The starting design is a 116-residue nanobody that sits across the strands and helices of a GIY-YIG domain-containing protein from Photobacterium.

Target sequence: MSEQQSDLESSESSLNTEKLWYVYLIRTRSNSLYCGVTVDVERRFKQHQTGKQGAKSLKGKGPLTLAWSECIGNKRQAMQIEYRIKRLVKAKKEALIQGKWQVTSLLDSI

Starting nanobody: QVQLVESGGGLVQPRGSLRLSCAASGFTVSFYRMSWYRQAPGKEREMVSTITLEESYTNYSDSVKGRFTISRDNAKNTVYLHMNSLKPEDTAVYYCNARDGLDDPWGQGTQVTVSS

A model of the two together, with the target as the first chain:
């Protein structure tokens, strides 16, 4: 009857409403920059540092530092920003890290 | 469980100094851009200062540049605002913030009052 629908709606509401996505830049030992997205920057950074569930391209490239992170919005928005940031030359990524421009300017131009 | 607790405000004479503290719990301050904002009566909340994750990069609004210094103590999970040469127009409630997203919580703030 309707009881199972009530439980499902509560579960879906809990899953759908509170997740904000971040875009981040990680600096490697060789001073390269890696860009990713996550709902939990601290947990994701630790995954990259330990190598277990981290990105394959970061394995063995420690020590790692978290150079930049910002809250973007939903997953689609964060993935769009990640794509745009990955295509930037390193000097523009460094300027972003330095706060010389704000990532929100990419949202406004999309 | 994310909490930001501002403290260190008070009544101070013009040209005086204060140090504000922002103690964070439930997250690690070095993983986020940290900012100070202020709101004077009848005015909109405005950014005062920002410290990036790589703390060599700090930014200030023009109204406080040269007088205020933001810093971070990662061991204490705390952000500071060192305020010097205070003016009556610096009177406001001061807030710290860890995230610029829609769900970023705001603390109660700490009142700074500079006598005229």
């Amino acid at each position: 009857m309707s009881e199972q629908q009530s439980d499902l709606e509560s579960s879906e509401s809990s899953l759908n409403t509170e997740k904000l996505w971040y875009v981040y830049l990680i600096r490697t030992r060789s001073n390269s920059l890696y860009c990713g997205v996550t709902v939990d920057v601290e947990r994701r950074f630790k995954q990259h540092q330990t190598g277990k569930q981290g990105a394959k391209s970061l394995k063995g490239k420690g020590p790692l530092t978290l150079a930049w992170s910002e809250c973007i919005g939903n997953k689609r928005q964060a993935m769009q920003i990640e794509y745009r940031i990955k295509r930037l030359v390193k000097a523009k990524k460094e300027a972003l890290i330095q706060g010389k421009w704000q990532v929100t300017s990419l949202l406004d131009s999309i | 469980q994310v909490q930001l607790v501002e403290s260190g405000g008070g009544l101070v004479q013009p040209r005086g100094s204060l140090r504000l503290s922002c103690a964070a719990s439930g997250f690690t301050v070095s993983f986020y851009r940290m900012s100070w904002y202020r709101q004077a009566p009848g005015k909109e909340r405005e950014m005062v200062s920002t410290i990036t994750l790589e703390e060599s990069y700090t930014n200030y609004s023009d109204s406080v540049k040269g007088r205020f210094t933001i810093s971070r103590d990662n061991a204490k999970n705390t952000v500071y605002l060192h305020m010097n040469s205070l003016k009556p127009e610096d009177t406001a409630v001061y807030y710290c913030n860890a995230r610029d997203g829609l769900d970023d919580p705001w603390g109660q703030g700490t009142q700074v009052t500079v006598s005229s």

Numbering is sequential along each chain rather than by an antibody scheme. From the binder's CDR1, Phe31 lies between a target helix and strand, while Arg33 pairs with target Glu70. In CDR2, Leu53 rests along that strand, Glu54 pairs with target Arg27, and Tyr57 meets another helix. CDR3 reaches target Leu20 and Tyr22.

All structures and outcomes here are computed, and none has been confirmed by experiment. Each mutant carries one substitution in the binder and is compared with the baseline, the best design up to that point.

## Mutant 1: p.Tyr57Arg

Arginine replaces Tyr57, which leans against the target's helical Ile97 and Gln98. The mutant comes out far behind in the prediction. It cannot be placed reliably on the target, perhaps because a flexible, charged chain is a poor substitute for a flat ring on this uncharged patch.

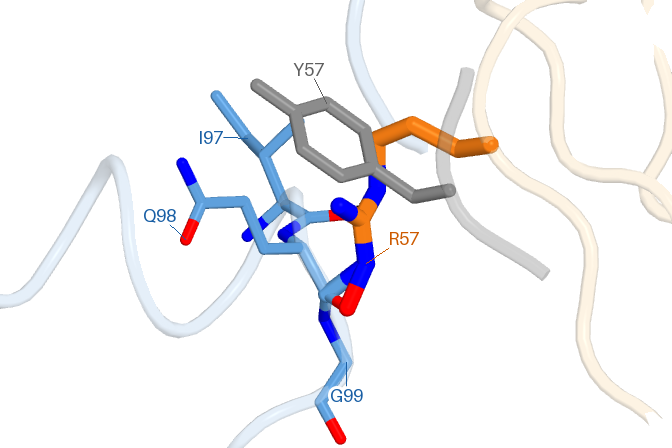
The p.Tyr57Arg site near target Ile97, Gln98 and Gly99, with the old side chain gray, the new one orange and target residues blue. These views use one predicted model apiece and draw its polar contacts as dashes; the text follows the consensus of the predictions, so the two can differ.

## Mutant 2: p.Glu54Tyr

Glu54, which forms a salt bridge with target Arg27 and contacts Ala67, becomes tyrosine. This is predicted to diminish binding. Tyr54 only grazes target Leu66, while binder Glu55 takes over Arg27 and Ala67, and Leu53 reaches target Ser69. The neighbouring acid apparently compensates only in part.

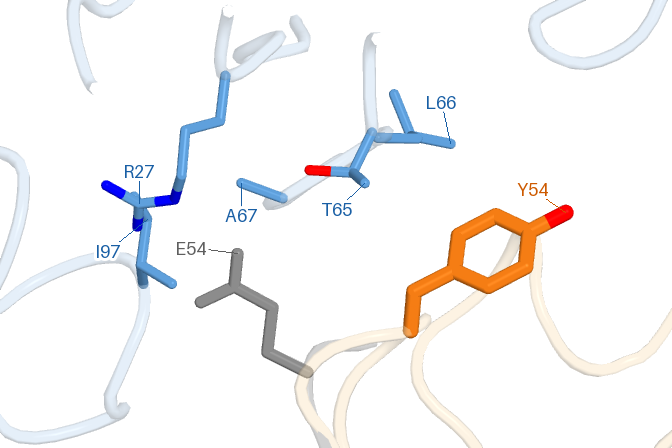
Position 54 in p.Glu54Tyr, with target Arg27, Leu66 and Ala67.

## Mutant 3: p.Phe31Lys

Phe31 nestles against target Glu42, Phe45 and Leu66, and its backbone hydrogen-bonds to Ser69. With lysine here, the nanobody is predicted to bind much more weakly. No dependable arrangement emerges. Although lysine could in principle pair with Glu42, it probably cannot replace a ring among hydrophobic neighbours.

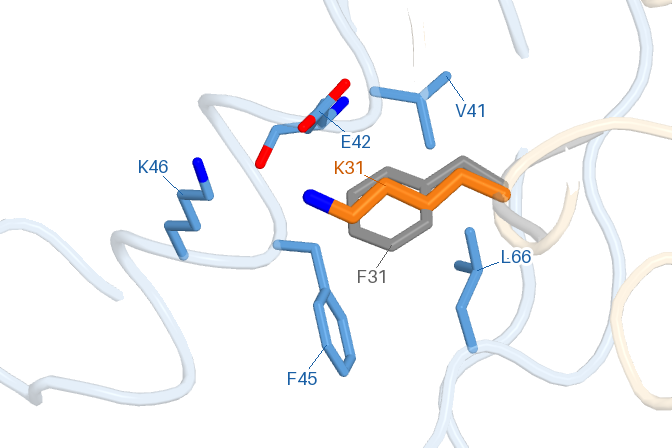
The p.Phe31Lys mutant laid onto the earlier pose, beside target Glu42, Phe45 and Leu66.

## Mutant 4: p.Asn59Met

Methionine takes the place of Asn59, a CDR2 residue that just brushes target Gln98 and Gly99. The mutant falls behind in the prediction, and its position on the target is uncertain. Such faint original contacts do not explain the loss, though a longer side chain may be awkward at this edge.

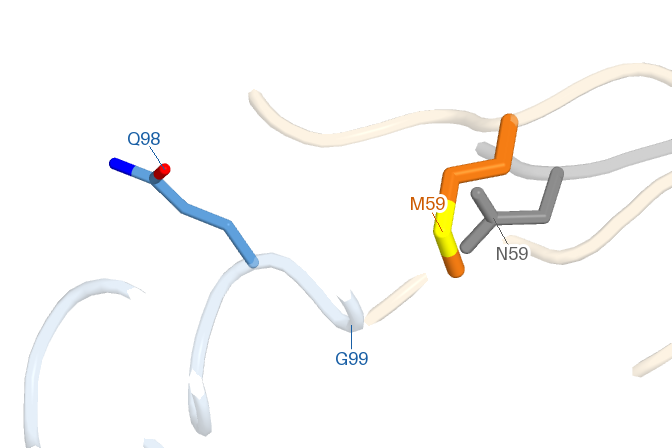
The p.Asn59Met site beside target Gln98 and Gly99.

## Mutant 5: p.Asp100Arg

In CDR3, Asp100 lies close to the like charge of target Glu70. Changing it to arginine is predicted to boost binding, and this mutant becomes the baseline. The Arg100 backbone hydrogen-bonds to target Tyr22, while binder Arg99 trades its own bond to Tyr22 for a salt bridge with Glu70. Relief of repulsion and a more positive loop plausibly both contribute.

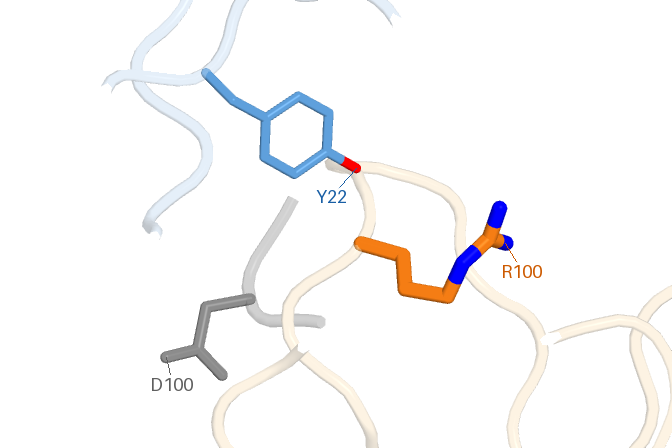
The p.Asp100Arg site and target Tyr22, with the old binder laid onto the new pose.

## Mutant 6: p.Arg100Asn

The new Arg100, bonded through its backbone to target Tyr22, is exchanged for asparagine. Predicted binding weakens. The backbone bond survives, and binder Tyr32, Tyr57 and Gly101 gain hydrogen bonds to target Glu42, Gln98 and Tyr22, respectively. These contacts do not account for the decline, which may reflect the loss of positive charge near an acidic patch.

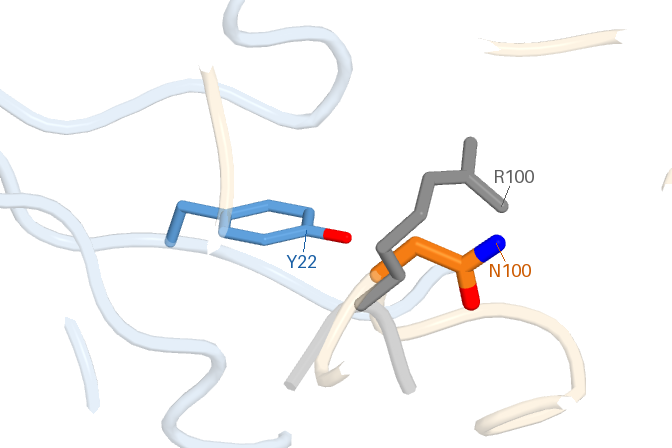
Position 100 in p.Arg100Asn, next to target Tyr22.

## Mutant 7: p.Leu53Met

Leu53 lies along the target strand at Leu66, Ala67 and Trp68. Methionine in its place comes out behind in the prediction. It touches Trp68 and Ser69 but leaves Leu66 and Ala67, suggesting that an unbranched chain covers this surface less well.

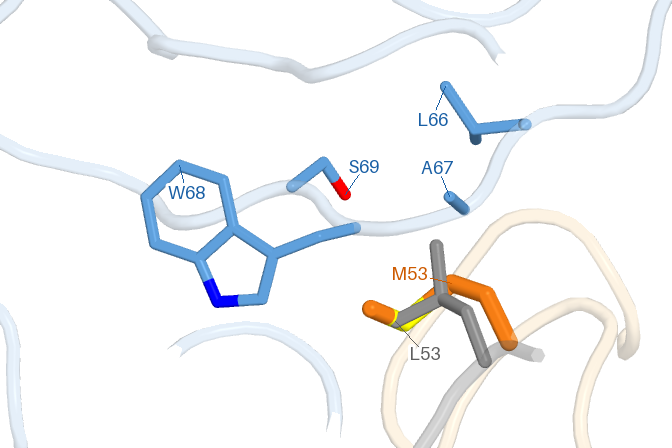
The p.Leu53Met site along target Leu66 to Ser69.

## Mutant 8: p.Glu54Leu

In the current baseline, Glu54 contacts target Arg27 and Ala67, keeps its salt bridge to Arg27 and hydrogen-bonds to Thr65. Substituting leucine is predicted to diminish binding sharply, leaving no trustworthy model of the complex. Leucine can make neither polar interaction, which, together with the tyrosine result, points to a need for the carboxylate.

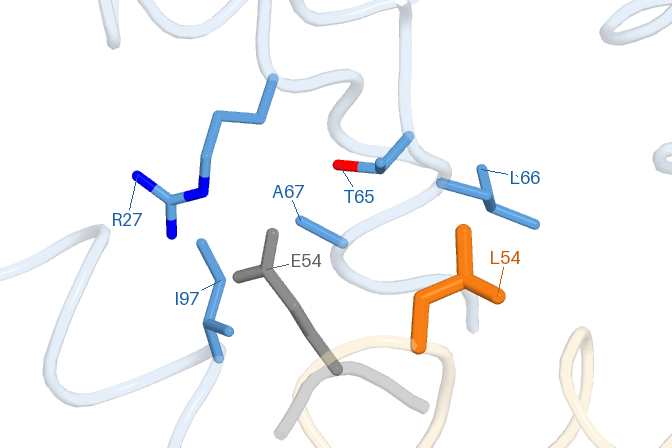
The p.Glu54Leu mutant laid onto the earlier pose, near target Arg27, Thr65 and Ala67.

## Mutant 9: p.Arg33Tyr

Tyrosine replaces Arg33, the salt-bridge partner of target Glu70. The mutant is predicted to bind more weakly. Tyr33 rests against target Trp68 and hydrogen-bonds both to it and to the Leu96 backbone, but these interactions seem to be worth less than the charge pair.

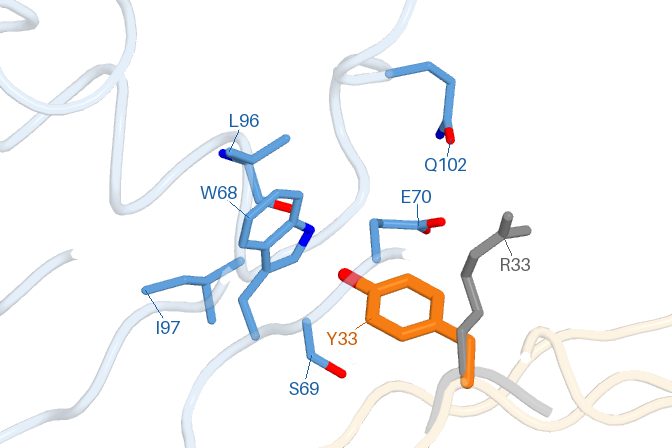
The p.Arg33Tyr site with target Trp68, Glu70 and Leu96.

## Mutant 10: p.Phe31Ile

Phe31, which in this baseline touches target Val41 as well as Glu42, Phe45 and Leu66, becomes isoleucine. The prediction puts the mutant far behind. Ile31 retains the backbone bond to Ser69 and most of its neighbours but misses Phe45, and binder Thr28 loses its backbone bond to Glu42. Hydrophobicity alone appears insufficient without the ring's reach.

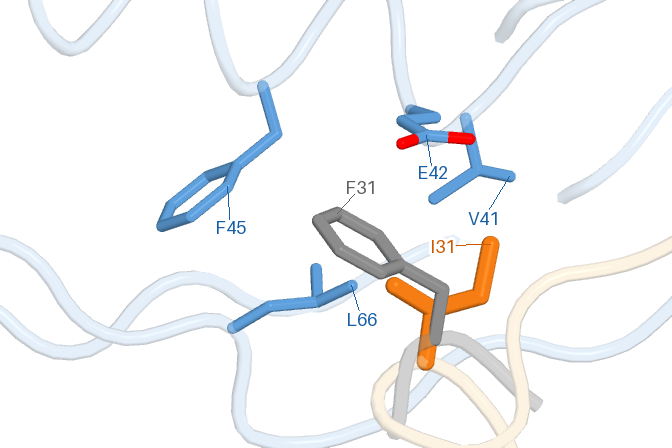
Position 31 in p.Phe31Ile, among target Val41, Glu42, Phe45 and Leu66.

## Mutant 11: p.Asn59Thr

Asn59, in glancing contact with target Gln98 and Gly99, is changed to threonine. Predicted binding is essentially unchanged, so asparagine stays. Thr59 makes no persistent target contact, suggesting that this position contributes little directly and accepts a small polar residue more readily than methionine.

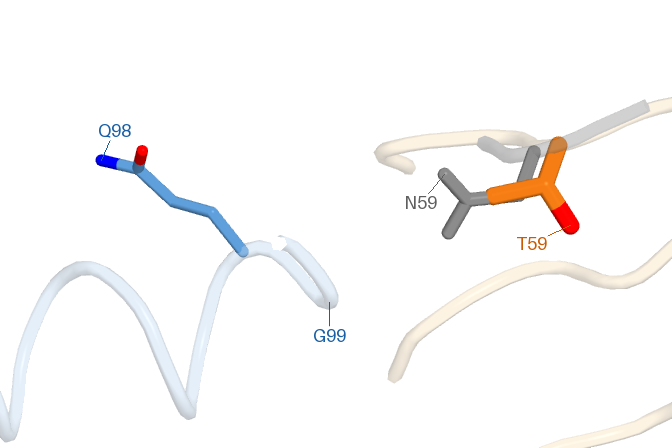
The p.Asn59Thr site near target Gln98 and Gly99.

## Mutant 12: p.Thr28Pro

Thr28 in CDR1 hydrogen-bonds to target Glu42 through both backbone and side chain. A proline here comes out level in the prediction and is not carried forward. Pro28 simply rests against Glu42, and binder Phe31 loses its backbone bond to Ser69. Binder Tyr32, however, gains contact with Val41 and a hydrogen bond to Glu42, which may offset the losses.

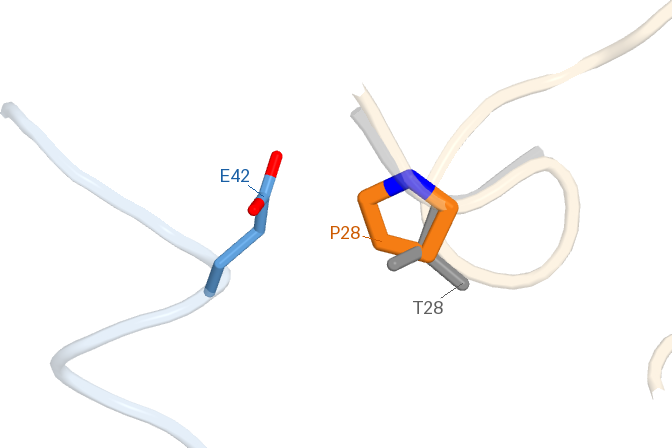
The p.Thr28Pro site facing target Glu42.

## Mutant 13: p.Tyr32Ile

Isoleucine is substituted for Tyr32, whose ring meets target Tyr22 and Glu42. A large drop in binding is predicted, and the nanobody finds no well-defined placement. The shorter, branched side chain probably cannot span these residues or reproduce the aromatic contact with Tyr22.

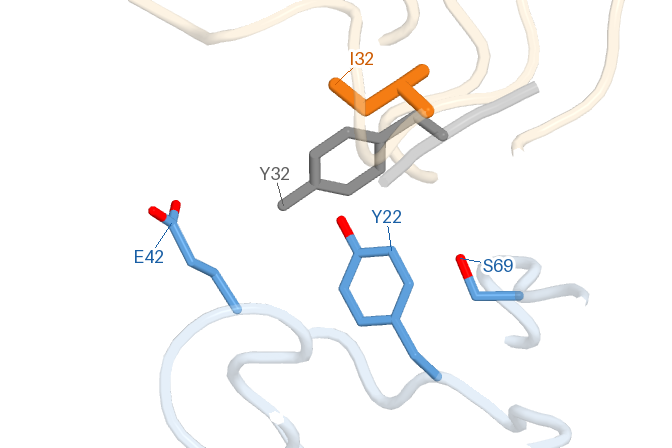
Position 32 in p.Tyr32Ile, with target Tyr22, Glu42 and Ser69.

## Mutant 14: p.Leu53Tyr

Leu53, set against target Leu66, Ala67 and Trp68, gives way to tyrosine. This mutant is predicted to bind far more weakly. The modelled complex is too uncertain to read contacts from, but a bulky ring may not fit so close to the strand.

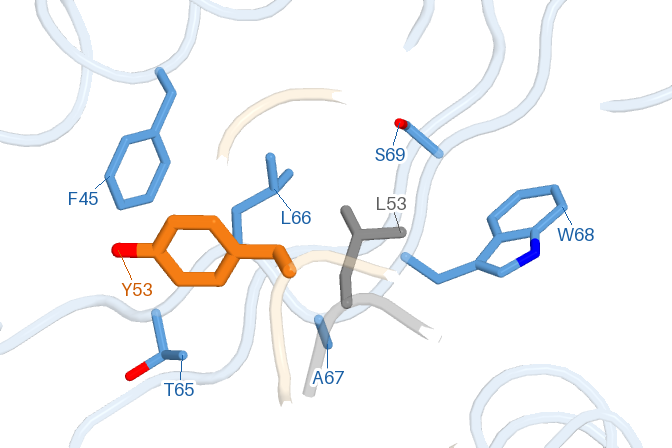
The p.Leu53Tyr site with target Phe45 and Thr65 to Ser69.

## Mutant 15: p.Phe31Val

Valine replaces Phe31 amid target Val41, Glu42, Phe45 and Leu66. The result lies well behind the baseline in the prediction. Val31 keeps Glu42, Leu66 and the backbone bond to Ser69 but reaches neither Val41 nor Phe45, and binder Thr28 again loses its backbone bond to Glu42. As with lysine and isoleucine, the missing aromatic ring is the likely cause.

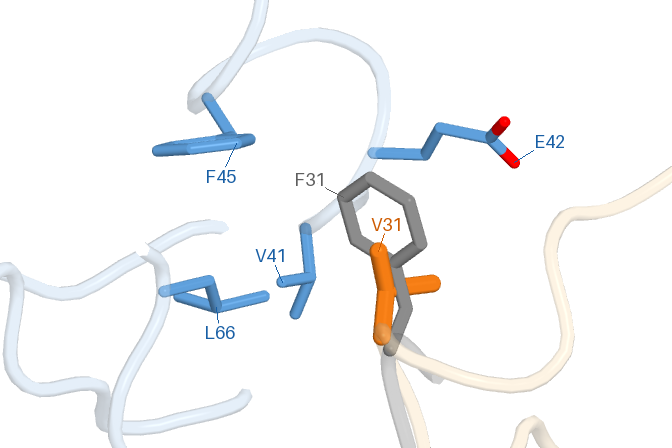
The p.Phe31Val site among target Val41, Glu42, Phe45 and Leu66.

## Mutant 16: p.Tyr57Phe

Tyr57, now resting on target Gln98, loses its hydroxyl by conversion to phenylalanine. The prediction shows no appreciable difference, and tyrosine is retained. Phe57 makes the same contact, so the ring seems to matter more than the hydroxyl.

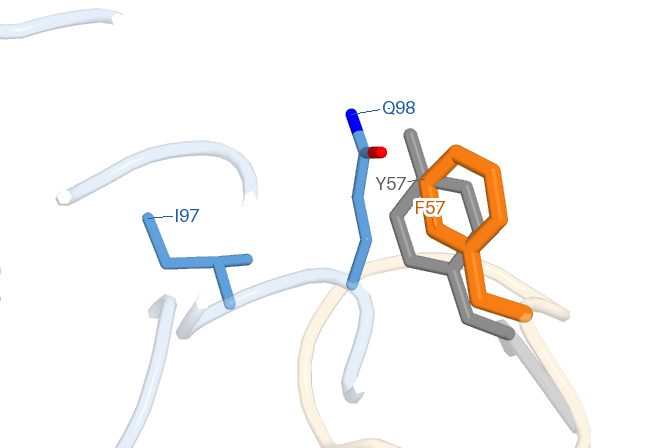
Position 57 in p.Tyr57Phe, beside target Ile97 and Gln98.

## Mutant 17: p.Leu53Ile

Leu53 is exchanged for its isomer isoleucine where it meets target Leu66, Ala67 and Trp68. The mutant is predicted to bind more tightly and becomes the baseline, with Arg100 retained. Ile53 preserves those contacts and adds Ser69. Branching nearer the backbone appears to match the strand better than leucine, flexible methionine or bulky tyrosine.

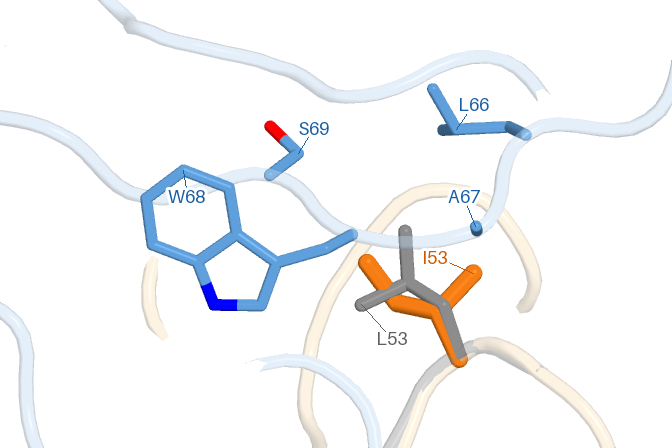
The p.Leu53Ile site along target Leu66, Ala67, Trp68 and Ser69.

## Mutant 18: p.Arg99Asn

Asparagine replaces Arg99, which forms a salt bridge with target Glu70. The mutant comes out ahead in the prediction and is carried forward. Asn99 only skims target Cys71, while binder Asp103 regains contact with Leu20. Hydrogen bonds from binder Arg33 to target Gln102 and from the Arg100 backbone to Tyr22 disappear. The contacts do not readily explain the gain; with Arg33 already serving Glu70, another arginine may have crowded the site.

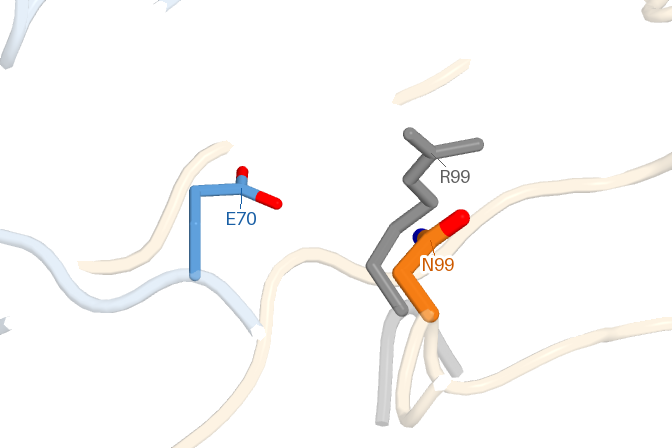
The p.Arg99Asn site near target Glu70.

## Mutant 19: p.Tyr57Trp

Tyr57, still against target Gln98, is enlarged to tryptophan. This is predicted to diminish binding, and the baseline stands. Trp57 keeps the Gln98 contact, and binder Arg100 recovers its backbone bond to Tyr22. However, binder Phe31 loses its bond to Ser69, and Glu54 fits less closely against Arg27 while moving away from the like charge of target Glu94. The larger ring may nudge the whole binder.

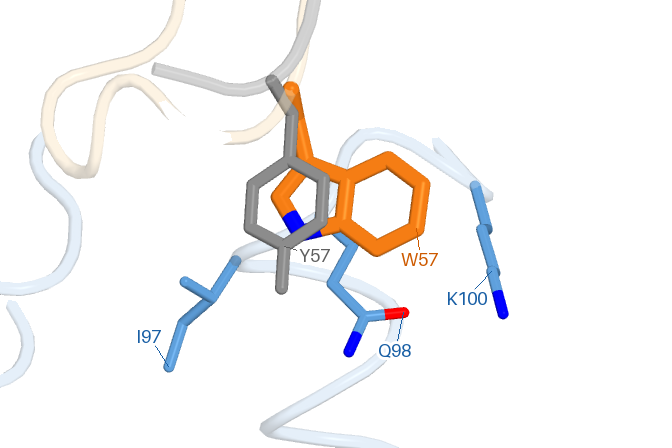
Position 57 in p.Tyr57Trp, with target Ile97, Gln98 and Lys100.

## The final design and the target's preferences

The best design combines p.Leu53Ile, p.Arg99Asn and p.Asp100Arg. It comes out far ahead of the starting nanobody in the prediction, with a confidently modelled interface.

Final nanobody: QVQLVESGGGLVQPRGSLRLSCAASGFTVSFYRMSWYRQAPGKEREMVSTITIEESYTNYSDSVKGRFTISRDNAKNTVYLHMNSLKPEDTAVYYCNANRGLDDPWGQGTQVTVSS

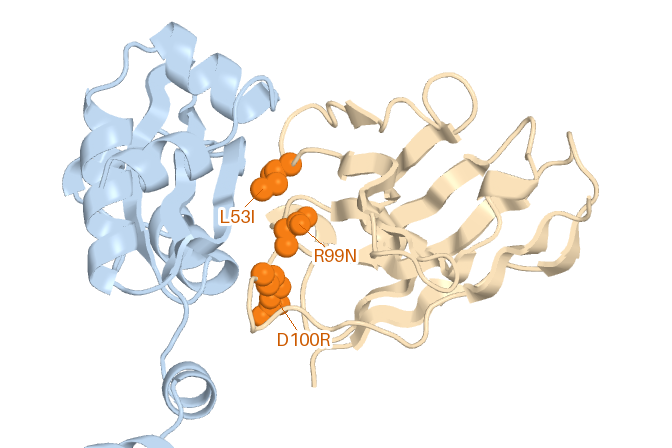
The whole final complex, with the target pale blue, the binder pale orange and side chains that differ from the start as orange spheres.

The predictions favor a binder whose hydrophobic contacts are precisely sized. Phenylalanine at binder position 31 fills the space bounded by target Val41, Glu42, Phe45 and Leu66, and isoleucine at 53 follows the strand from Leu66 to Ser69. Tyrosine at 32 meets target Tyr22, and either tyrosine or phenylalanine at 57 covers Gln98.

Charge pairs flank these contacts, with binder Glu54 facing target Arg27 and binder Arg33 facing target Glu70. In CDR3, the predictions prefer arginine at 100 and, alongside it, neutral asparagine at 99. Binder positions 28 and 59 allow some latitude, accepting proline and threonine, respectively.

The changes to avoid, on these predictions, are removing the rings at 31, 32 or 57, enlarging 57 to tryptophan, placing methionine or tyrosine at 53 or methionine at 59, giving up the charges at 33 or 54, and leaving an acid at 100 near target Glu70.